The target is ribosomal RNA small subunit methyltransferase G from Bacillota.

Target sequence: MTEDFADILAARAAEAGIPLTDRQLEQFSRYNALLLRWNERMNLTALTSPEDVAVKHIVDSLAAYDEDLFARAQTLVDVGTGAGFPGLPLAIYAPHVSVTLMDALKKRIAFLEEAVRELRLTNVACIHARAEGAARTHTYREQYDIAVSRAVARLPVLVEYALPFVRVGGTFLALKGRVYRAEMAESTAAVRLIGGGEMRARPVSLPGLDDVRAVVYIRKERPTPDAYPRRAGLPGKEPLGRGVGAHTAAAAGSVPRREENRAEENNAERAHMVKGYPKGLRRRK

Starting minibinder: MLKIKIEFEGEPQPYEDEDGIRYVQMVSLEVDGKKFLVLVDISRKMSEEEVEEYLRKRVEEER

Co-folded model of the target and the binder:
Amino acid sequence: MTEDFADILAARAAEAGIPLTDRQLEQFSRYNALLLRWNERMNLTALTSPEDVAVKHIVDSLAAYDEDLFARAQTLVDVGTGAGFPGLPLAIYAPHVSVTLMDALKKRIAFLEEAVRELRLTNVACIHARAEGAARTHTYREQYDIAVSRAVARLPVLVEYALPFVRVGGTFLALKGRVYRAEMAESTAAVRLIGGGEMRARPVSLPGLDDVRAVVYIRKERPTPDAYPRRAGLPGKEPLGRGVGAHTAAAAGSVPRREENRAEENNAERAHMVKGYPKGLRRRK
Amino acid sequence: MLKIKIEFEGEPQPYEDEDGIRYVQMVSLEVDGKKFLVLVDISRKMSEEEVEEYLRKRVEEER
Repeated sequence: MTEDFADILAARAAEAGIPLTDRQLEQFSRYNALLLRWNERMNLTALTSPEDVAVKHIVDSLAAYDEDLFARAQTLVDVGTGAGFPGLPLAIYAPHVSVTLMDALKKRIAFLEEAVRELRLTNVACIHARAEGAARTHTYREQYDIAVSRAVARLPVLVEYALPFVRVGGTFLALKGRVYRAEMAESTAAVRLIGGGEMRARPVSLPGLDDVRAVVYIRKERPTPDAYPRRAGLPGKEPLGRGVGAHTAAAAGSVPRREENRAEENNAERAHMVKGYPKGLRRRK
Repeated sequence: MLKIKIEFEGEPQPYEDEDGIRYVQMVSLEVDGKKFLVLVDISRKMSEEEVEEYLRKRVEEER
């Protein structure tokens, strides 16, 4: 079974143009085994078969890798990392980048801390925190070259959570599914308000799947105004641009389209947005 | 010159900013075989020719 995972992952990653070293394959195999073991005690993922984990978690996470962007990057934060996707696979693949894995649920952080130890990763810090609080501290605010998220919240919400961590000149990467075009359009006001520039998206094809996926790029062009992110819970309750989006949607004859990917994305969305307020953040040394 | 392909997707979409109604245009862009989707801010209702010129200029400046 474990042998099957490494072989499957190597093949699927190669098909995606993401060749992995033997050491990286070993690390991903250990990560998979640990994930499945912890998943028996808590709901970290609905996806448990070797093929599903290899493609829909690992290769999907690595699709956020951008050679030019990561070559110049020193720091990355994964906001709402959950079981570590996409941040932990990216930390394995790009070991020169210092990766912060941030999640509001302490049990998830406990899992991630064990994963970092088991994989012997030296470039990863795990932080139990809510994004809204952490992004107001000098330690984290606008300190990262890259922010990433595969959290299931709507993009305007993710923008308020994640862009404040990005330094001016850096980039936020959002991994999105079938409705990414609509999410980009509805996020325009939030992006400009929080300091972002024009959005771009790179379509992504996963091996053996017809799923529509893309990596949305938002460059941080200006500092985030001091008022943002708003207090904990408010971004989810009252997404930026909500009133404007409601008017615009009605005027354009649009209705929100339910074009989510399957249960695993829904499950991740609920897990990331559920309670669990961040404690003070611990710096790793 | 770079090999650039530009395809407009759908109609411009309105959104409201503190300065009033603005517009964005979804555009498929291919530069040297790499595909991107770009959401271009056309706050003054730029023509397709103006958007195309803007995008070509942006791509050349980023080389």

All structures and outcomes here are computed predictions, and none comes from an experiment.

What does L37V, in the binder's fourth strand, do to the starting design?

Result: Predicted binding is stronger. Like leucine, Val37 rests against the target's Tyr180 and Arg181 and makes a backbone hydrogen bond with Ala201. Valine generally suits strands, which may help, but the binder shifts and the contacts offer no clear explanation. This variant becomes the template, the best design so far and the basis for further replacements.

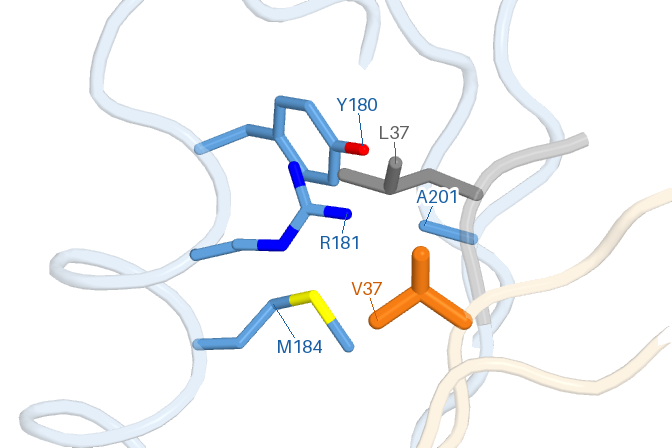
L37V is shown near Tyr180, Arg181, Met184 and Ala201, with the old side chain gray, the new one orange and target residues blue. Each close-up shows one of several predicted models, with close polar atoms joined by dashes; the text follows the consensus of the predictions, so the two can differ.

How does M26W, in the third strand, compare with the template?

Result: Predicted affinity rises. Methionine lay against the target's Arg181, while tryptophan also reaches Met184, so its broad ring probably covers more of this helix. The binder shifts, its Phe36 gaining contact with Tyr217 and its Arg58 a salt bridge to Glu221, although its Val37 leaves Tyr180. M26W joins the template.

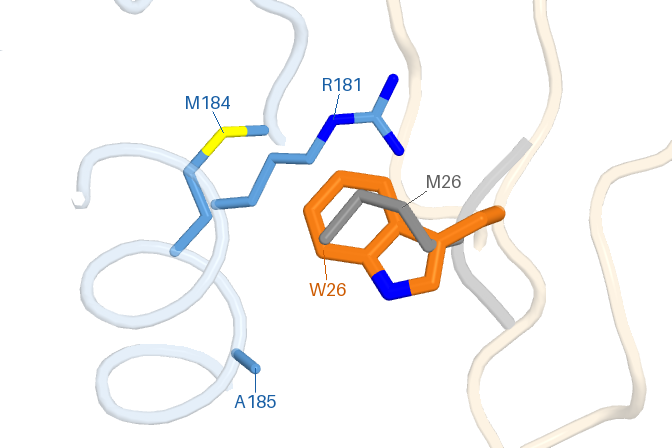
M26W is shown with target residues Arg181, Met184 and Ala185.

What follows from R58T, in the binder's helix?

Result: Predicted binding is much weaker. Arg58 forms salt bridges with the target's Glu198 and Glu221, despite the nearby positive charge of Arg219. Short, neutral threonine can supply neither the reach nor the charge, a likely reason that the variant cannot be placed reliably on the target. Arg58 stays.

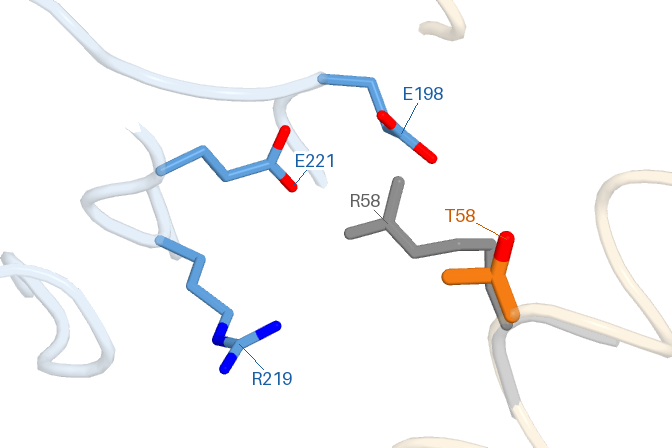
R58T is overlaid on the template's pose beside target residues Glu198, Arg219 and Glu221.

What happens when R22M in the third strand is combined with V38D in the fourth?

Result: The predicted effect is strongly negative. In the template, Arg22 touches the target's like-charged Arg192, and Val38 lies against its Arg200. The variant has no dependable binding position. Aspartate is a poor strand former and might disturb the fourth strand, but the two replacements cannot be judged separately here. Neither is kept.

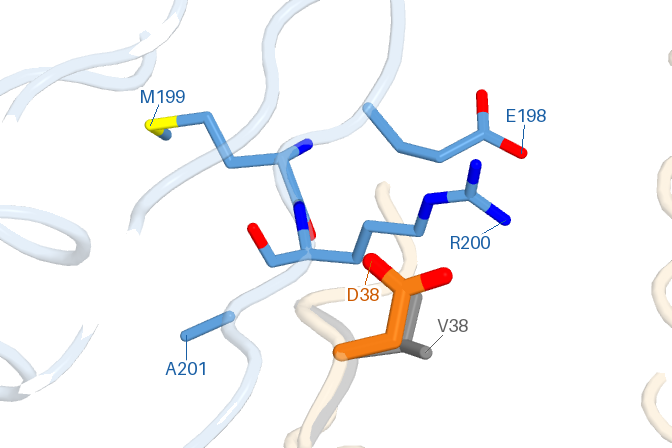
V38D is overlaid on the template's pose near target residues Glu198, Met199, Arg200 and Ala201.

How does the loop replacement D19E fare?

Result: Predicted affinity is essentially unchanged. Asp19 has no lasting contact with the target, whereas the longer glutamate forms a salt bridge with Arg192 in a shifted pose. Exposed charge pairs compete with water, which may be why this one adds so little. The template keeps Asp19.

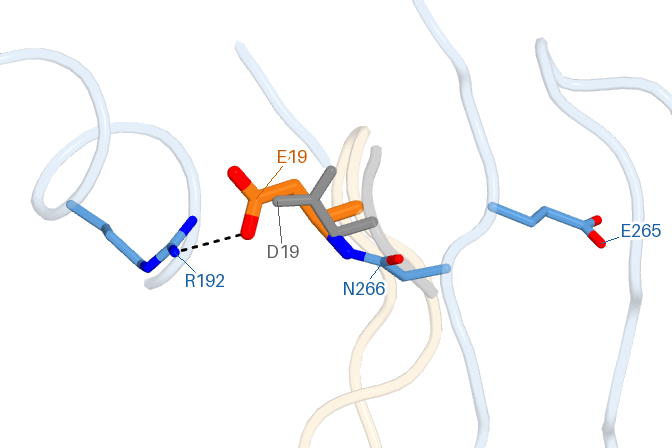
D19E is shown near target residues Arg192, Glu265 and Asn266, with the old binder overlaid on the new pose.

What is the effect of Y54E, in the helix?

Result: The variant finishes about level in the prediction. Tyr54 lies against the target's Glu198 and hydrogen-bonds to it, while glutamate makes no persistent contact. As the binder moves, its Val24 meets Val244 and its Val38 meets Glu198, perhaps making up for the loss. Tyr54 is retained.

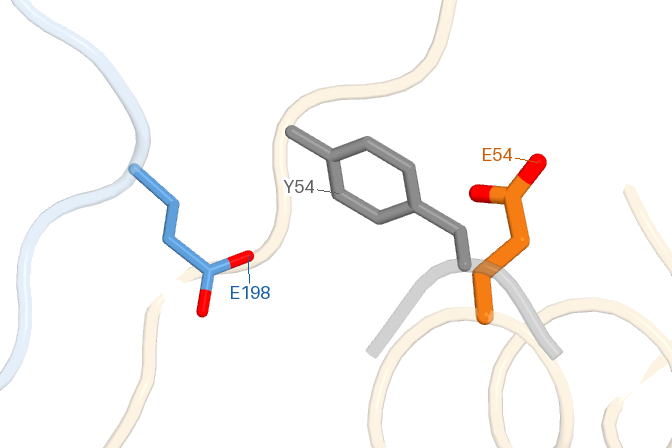
Y54E is shown beside the target's Glu198.

What does the helix replacement R58Y do?

Result: This variant is expected to be a far weaker binder, and its position on the target is uncertain. Tyrosine is large, but it cannot reproduce arginine's salt bridges to the target's Glu198 and Glu221. Together with the threonine result, this suggests that positive charge matters more here than bulk. The template is unchanged.

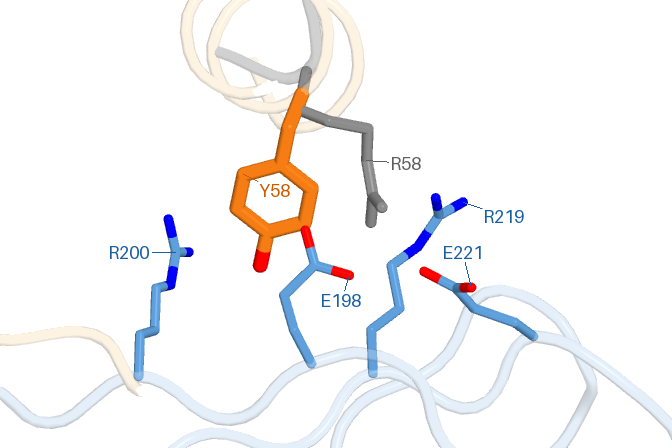
R58Y is overlaid on the template's pose among target residues Glu198, Arg200, Arg219 and Glu221.

How does F36E, in the fourth strand, affect the prediction?

Result: The predicted effect is neutral. The ring of Phe36 lies across the target's Arg200, Arg202 and Tyr217. Glutamate keeps only Arg200 but forms a salt bridge with it, so charge attraction may offset the lost packing in this shifted pose. Phe36 stays.

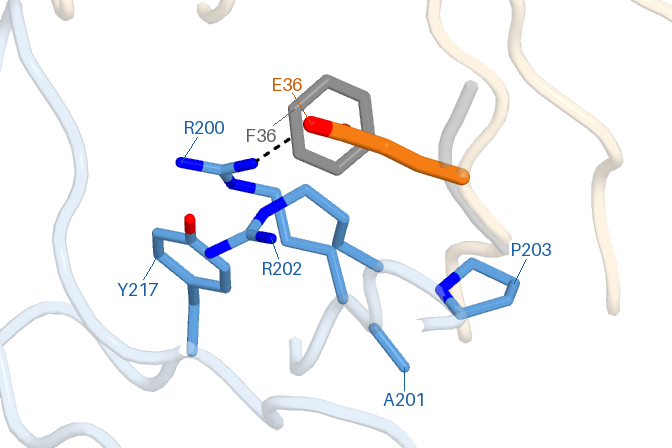
F36E is shown with target residues Arg200 to Pro203 and Tyr217.

What comes of V37D, in the same strand?

Result: Predicted binding is about the same. Aspartate trades valine's packing against the target's Arg181 for a salt bridge, and adds a hydrogen bond to Tyr180. The backbone bond to Ala201 persists with leucine, valine and aspartate alike, which may explain why such different chemistry is tolerated. Val37 remains.

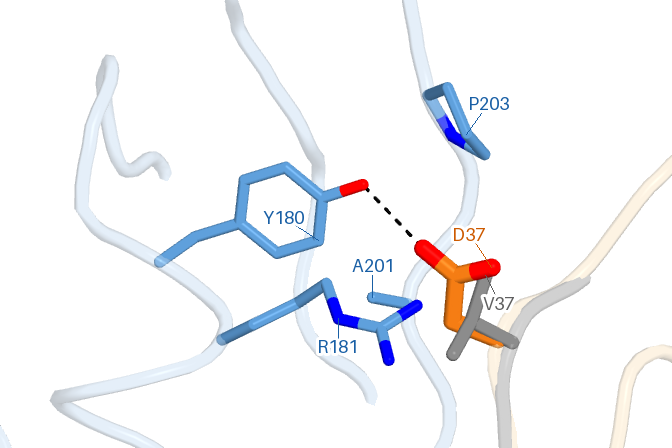
V37D is shown with target residues Tyr180, Arg181, Ala201 and Pro203.

What does F36W do to the template?

Result: Predicted affinity hardly moves. Tryptophan preserves phenylalanine's contacts with the target's Arg200, Arg202 and Tyr217 and also touches Ala201. The shift brings the binder's Lys34 near the like-charged Arg202, a possible cost. The smaller ring appears sufficient and is kept.

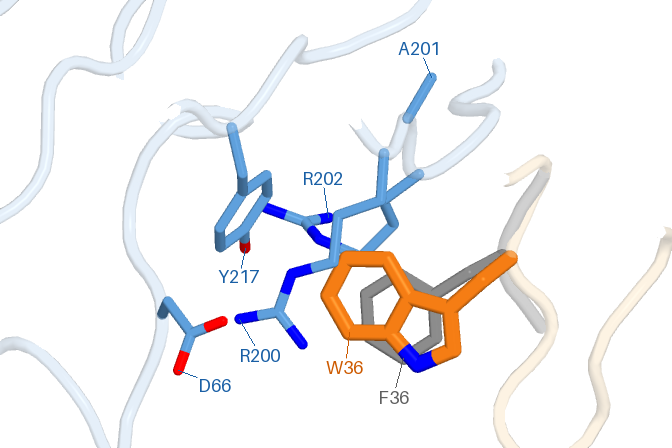
F36W is shown with target residues Asp66, Arg200, Ala201, Arg202 and Tyr217.

How does R22F, in the third strand, fare?

Result: The variant comes out neither ahead nor behind in the prediction. Phenylalanine removes the like-charge pairing with the target's Arg192 but only grazes Ala185 and Thr188. The binder also shifts and loses the salt bridge from its Asp17 to Arg192, so gains and losses may cancel. Arg22 stays.

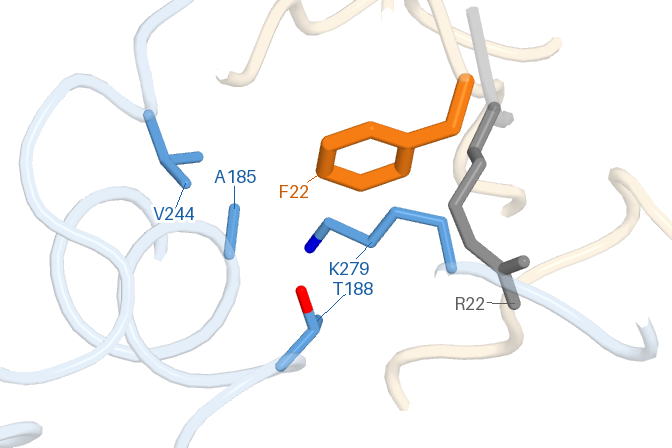
R22F is shown near target residues Ala185, Thr188, Val244 and Lys279, with the old binder overlaid on the new pose.

What happens with D17A in a loop together with S28N in the third strand?

Result: The predicted effect is positive. Alanine gives up Asp17's salt bridge to the target's Arg192, and position 28 has no stable target contact before or after. In the adjusted pose, the binder's Asp41 regains a backbone-mediated hydrogen bond with Glu198, and its Arg58 moves away from Arg219. These indirect changes may help, but neither replacement can be credited alone. Both enter the template.

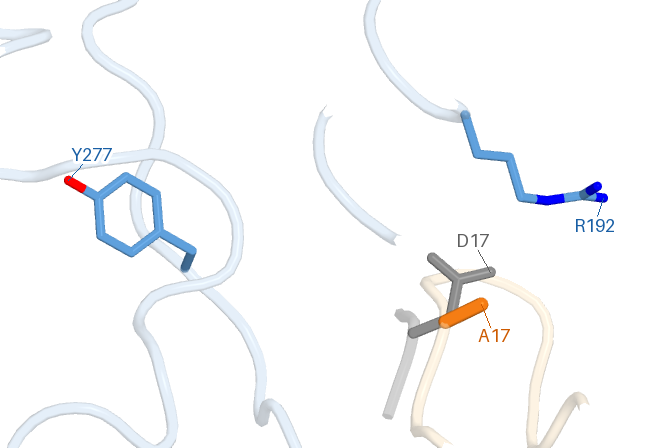
D17A is shown with target residues Arg192 and Tyr277.

What is the effect of Q25T, in the third strand?

Result: This variant is expected to be a stronger binder. Gln25 has no consistent target contact, whereas threonine hydrogen-bonds to the backbone of Ala252. The binder repositions so that its Glu9 touches Gly253 and its Gln13 touches Ala251 and Ala252, while its Tyr15 leaves Thr188 and Ala189. A short, strand-friendly side chain with a hydroxyl plausibly helps engage this alanine-rich stretch. Q25T is carried forward.

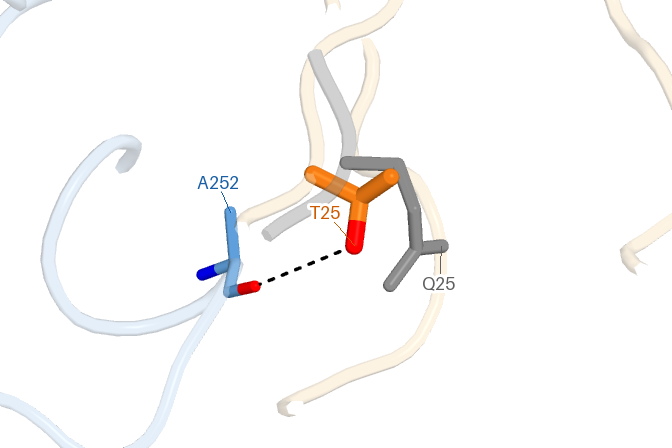
Q25T is shown beside the target's Ala252, with the old binder overlaid on the new pose.

What follows from Y54F, in the helix?

Result: Predicted affinity falls. Without the hydroxyl, the ring loses its hydrogen bond to the target's Glu198 and only brushes that residue. The binder's Glu9 and Gln13 also lose their contacts with Ala251 to Gly253. Since Y54E lost the same hydrogen bond without penalty on an earlier template, the bond's value may depend on the pose. Tyr54 stays.

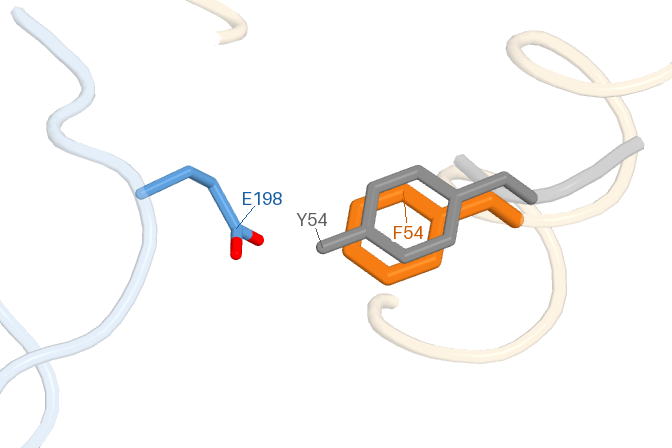
Y54F is shown beside the target's Glu198.

How does F36E fare on the present template?

Result: It comes out behind in the prediction. Glutamate again forms a salt bridge with the target's Arg200, giving up the ring's packing on Ala201, Arg202 and Tyr217. This time the shift also separates the binder's Glu9 and Gln13 from Ala251 to Gly253, contacts the earlier template did not have to lose. That may be why a once neutral replacement is now costly. Phe36 is retained.

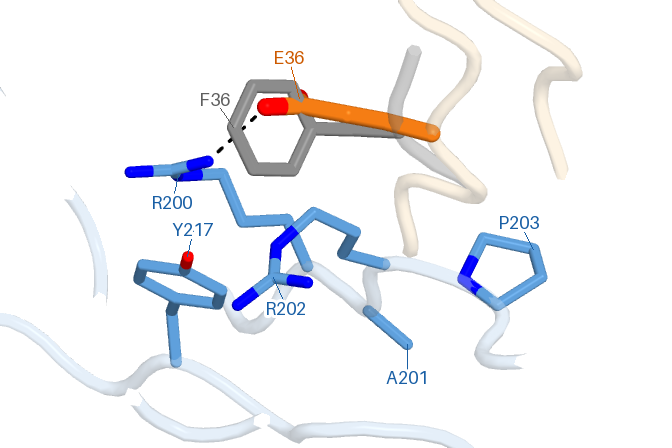
F36E is shown on this template with target residues Arg200 to Pro203 and Tyr217.

What does F36R do at that position?

Result: Predicted binding is far weaker. Of the ring's partners on the target, arginine keeps only Arg200, which shares its charge. The binder's Glu9 and Gln13 contacts with Ala251 to Gly253 also disappear. Glutamate suffered similar losses at less cost, suggesting that repulsion adds to the damage here. The template stands.

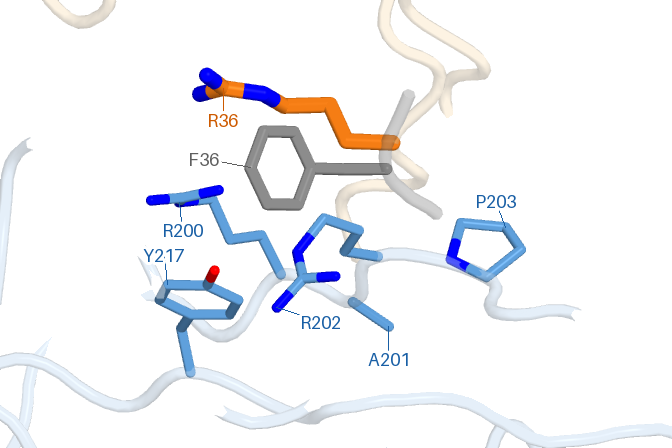
F36R is shown with target residues Arg200 to Pro203 and Tyr217.

How does Y15N, in the second strand, compare with the template?

Result: The predicted effect is negative. Tyr15 hydrogen-bonds to the target's Arg192 and rests on Val244, while asparagine, probably too short, holds neither. The binder's Asp19 gains a salt bridge to Arg192, but its Glu9 and Gln13 lose Ala251 to Gly253. That distant loss recurs with unrelated replacements, so those contacts may be fragile. Tyr15 stays.

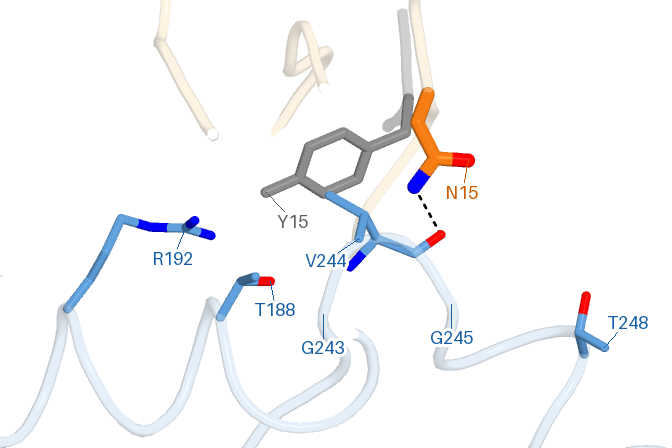
Y15N is shown with target residues Thr188, Arg192, Gly243 to Gly245 and Thr248.

The best design overall carries L37V, M26W, D17A, S28N and Q25T. Its modelled interface is confident, and its predicted binding is much stronger than that of the starting design.

Final sequence: MLKIKIEFEGEPQPYEAEDGIRYVTWVNLEVDGKKFVVLVDISRKMSEEEVEEYLRKRVEEER

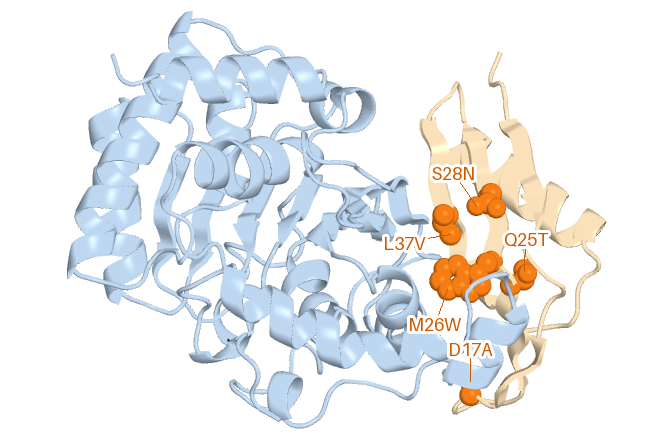
The final complex is shown with the target pale blue, the binder pale orange and the side chains that differ from the start as orange spheres.

Against this target, the predictions favor a binder whose fourth strand pairs with the target's Met199 and Ala201 through the backbones of Leu39 and Val37, with valine preferred to leucine at 37. They favor arginine at binder position 58 for Glu198 and Glu221, and an aromatic ring at 36 across Arg200, Arg202 and Tyr217. Tryptophan at 26 covers Arg181 and Met184 and joins Thr25 in engaging the stretch around Ala252. In the final pose, tyrosine is preferred at 15, for Arg192 and Val244, and at 54, for Glu198.

The predictions argue against removing the charge at binder position 58, placing a charge at 36 (especially a positive one), or combining R22M with V38D. Added salt bridges bring no predicted gain on their own, and a replacement tolerated on one template needs checking again on the next.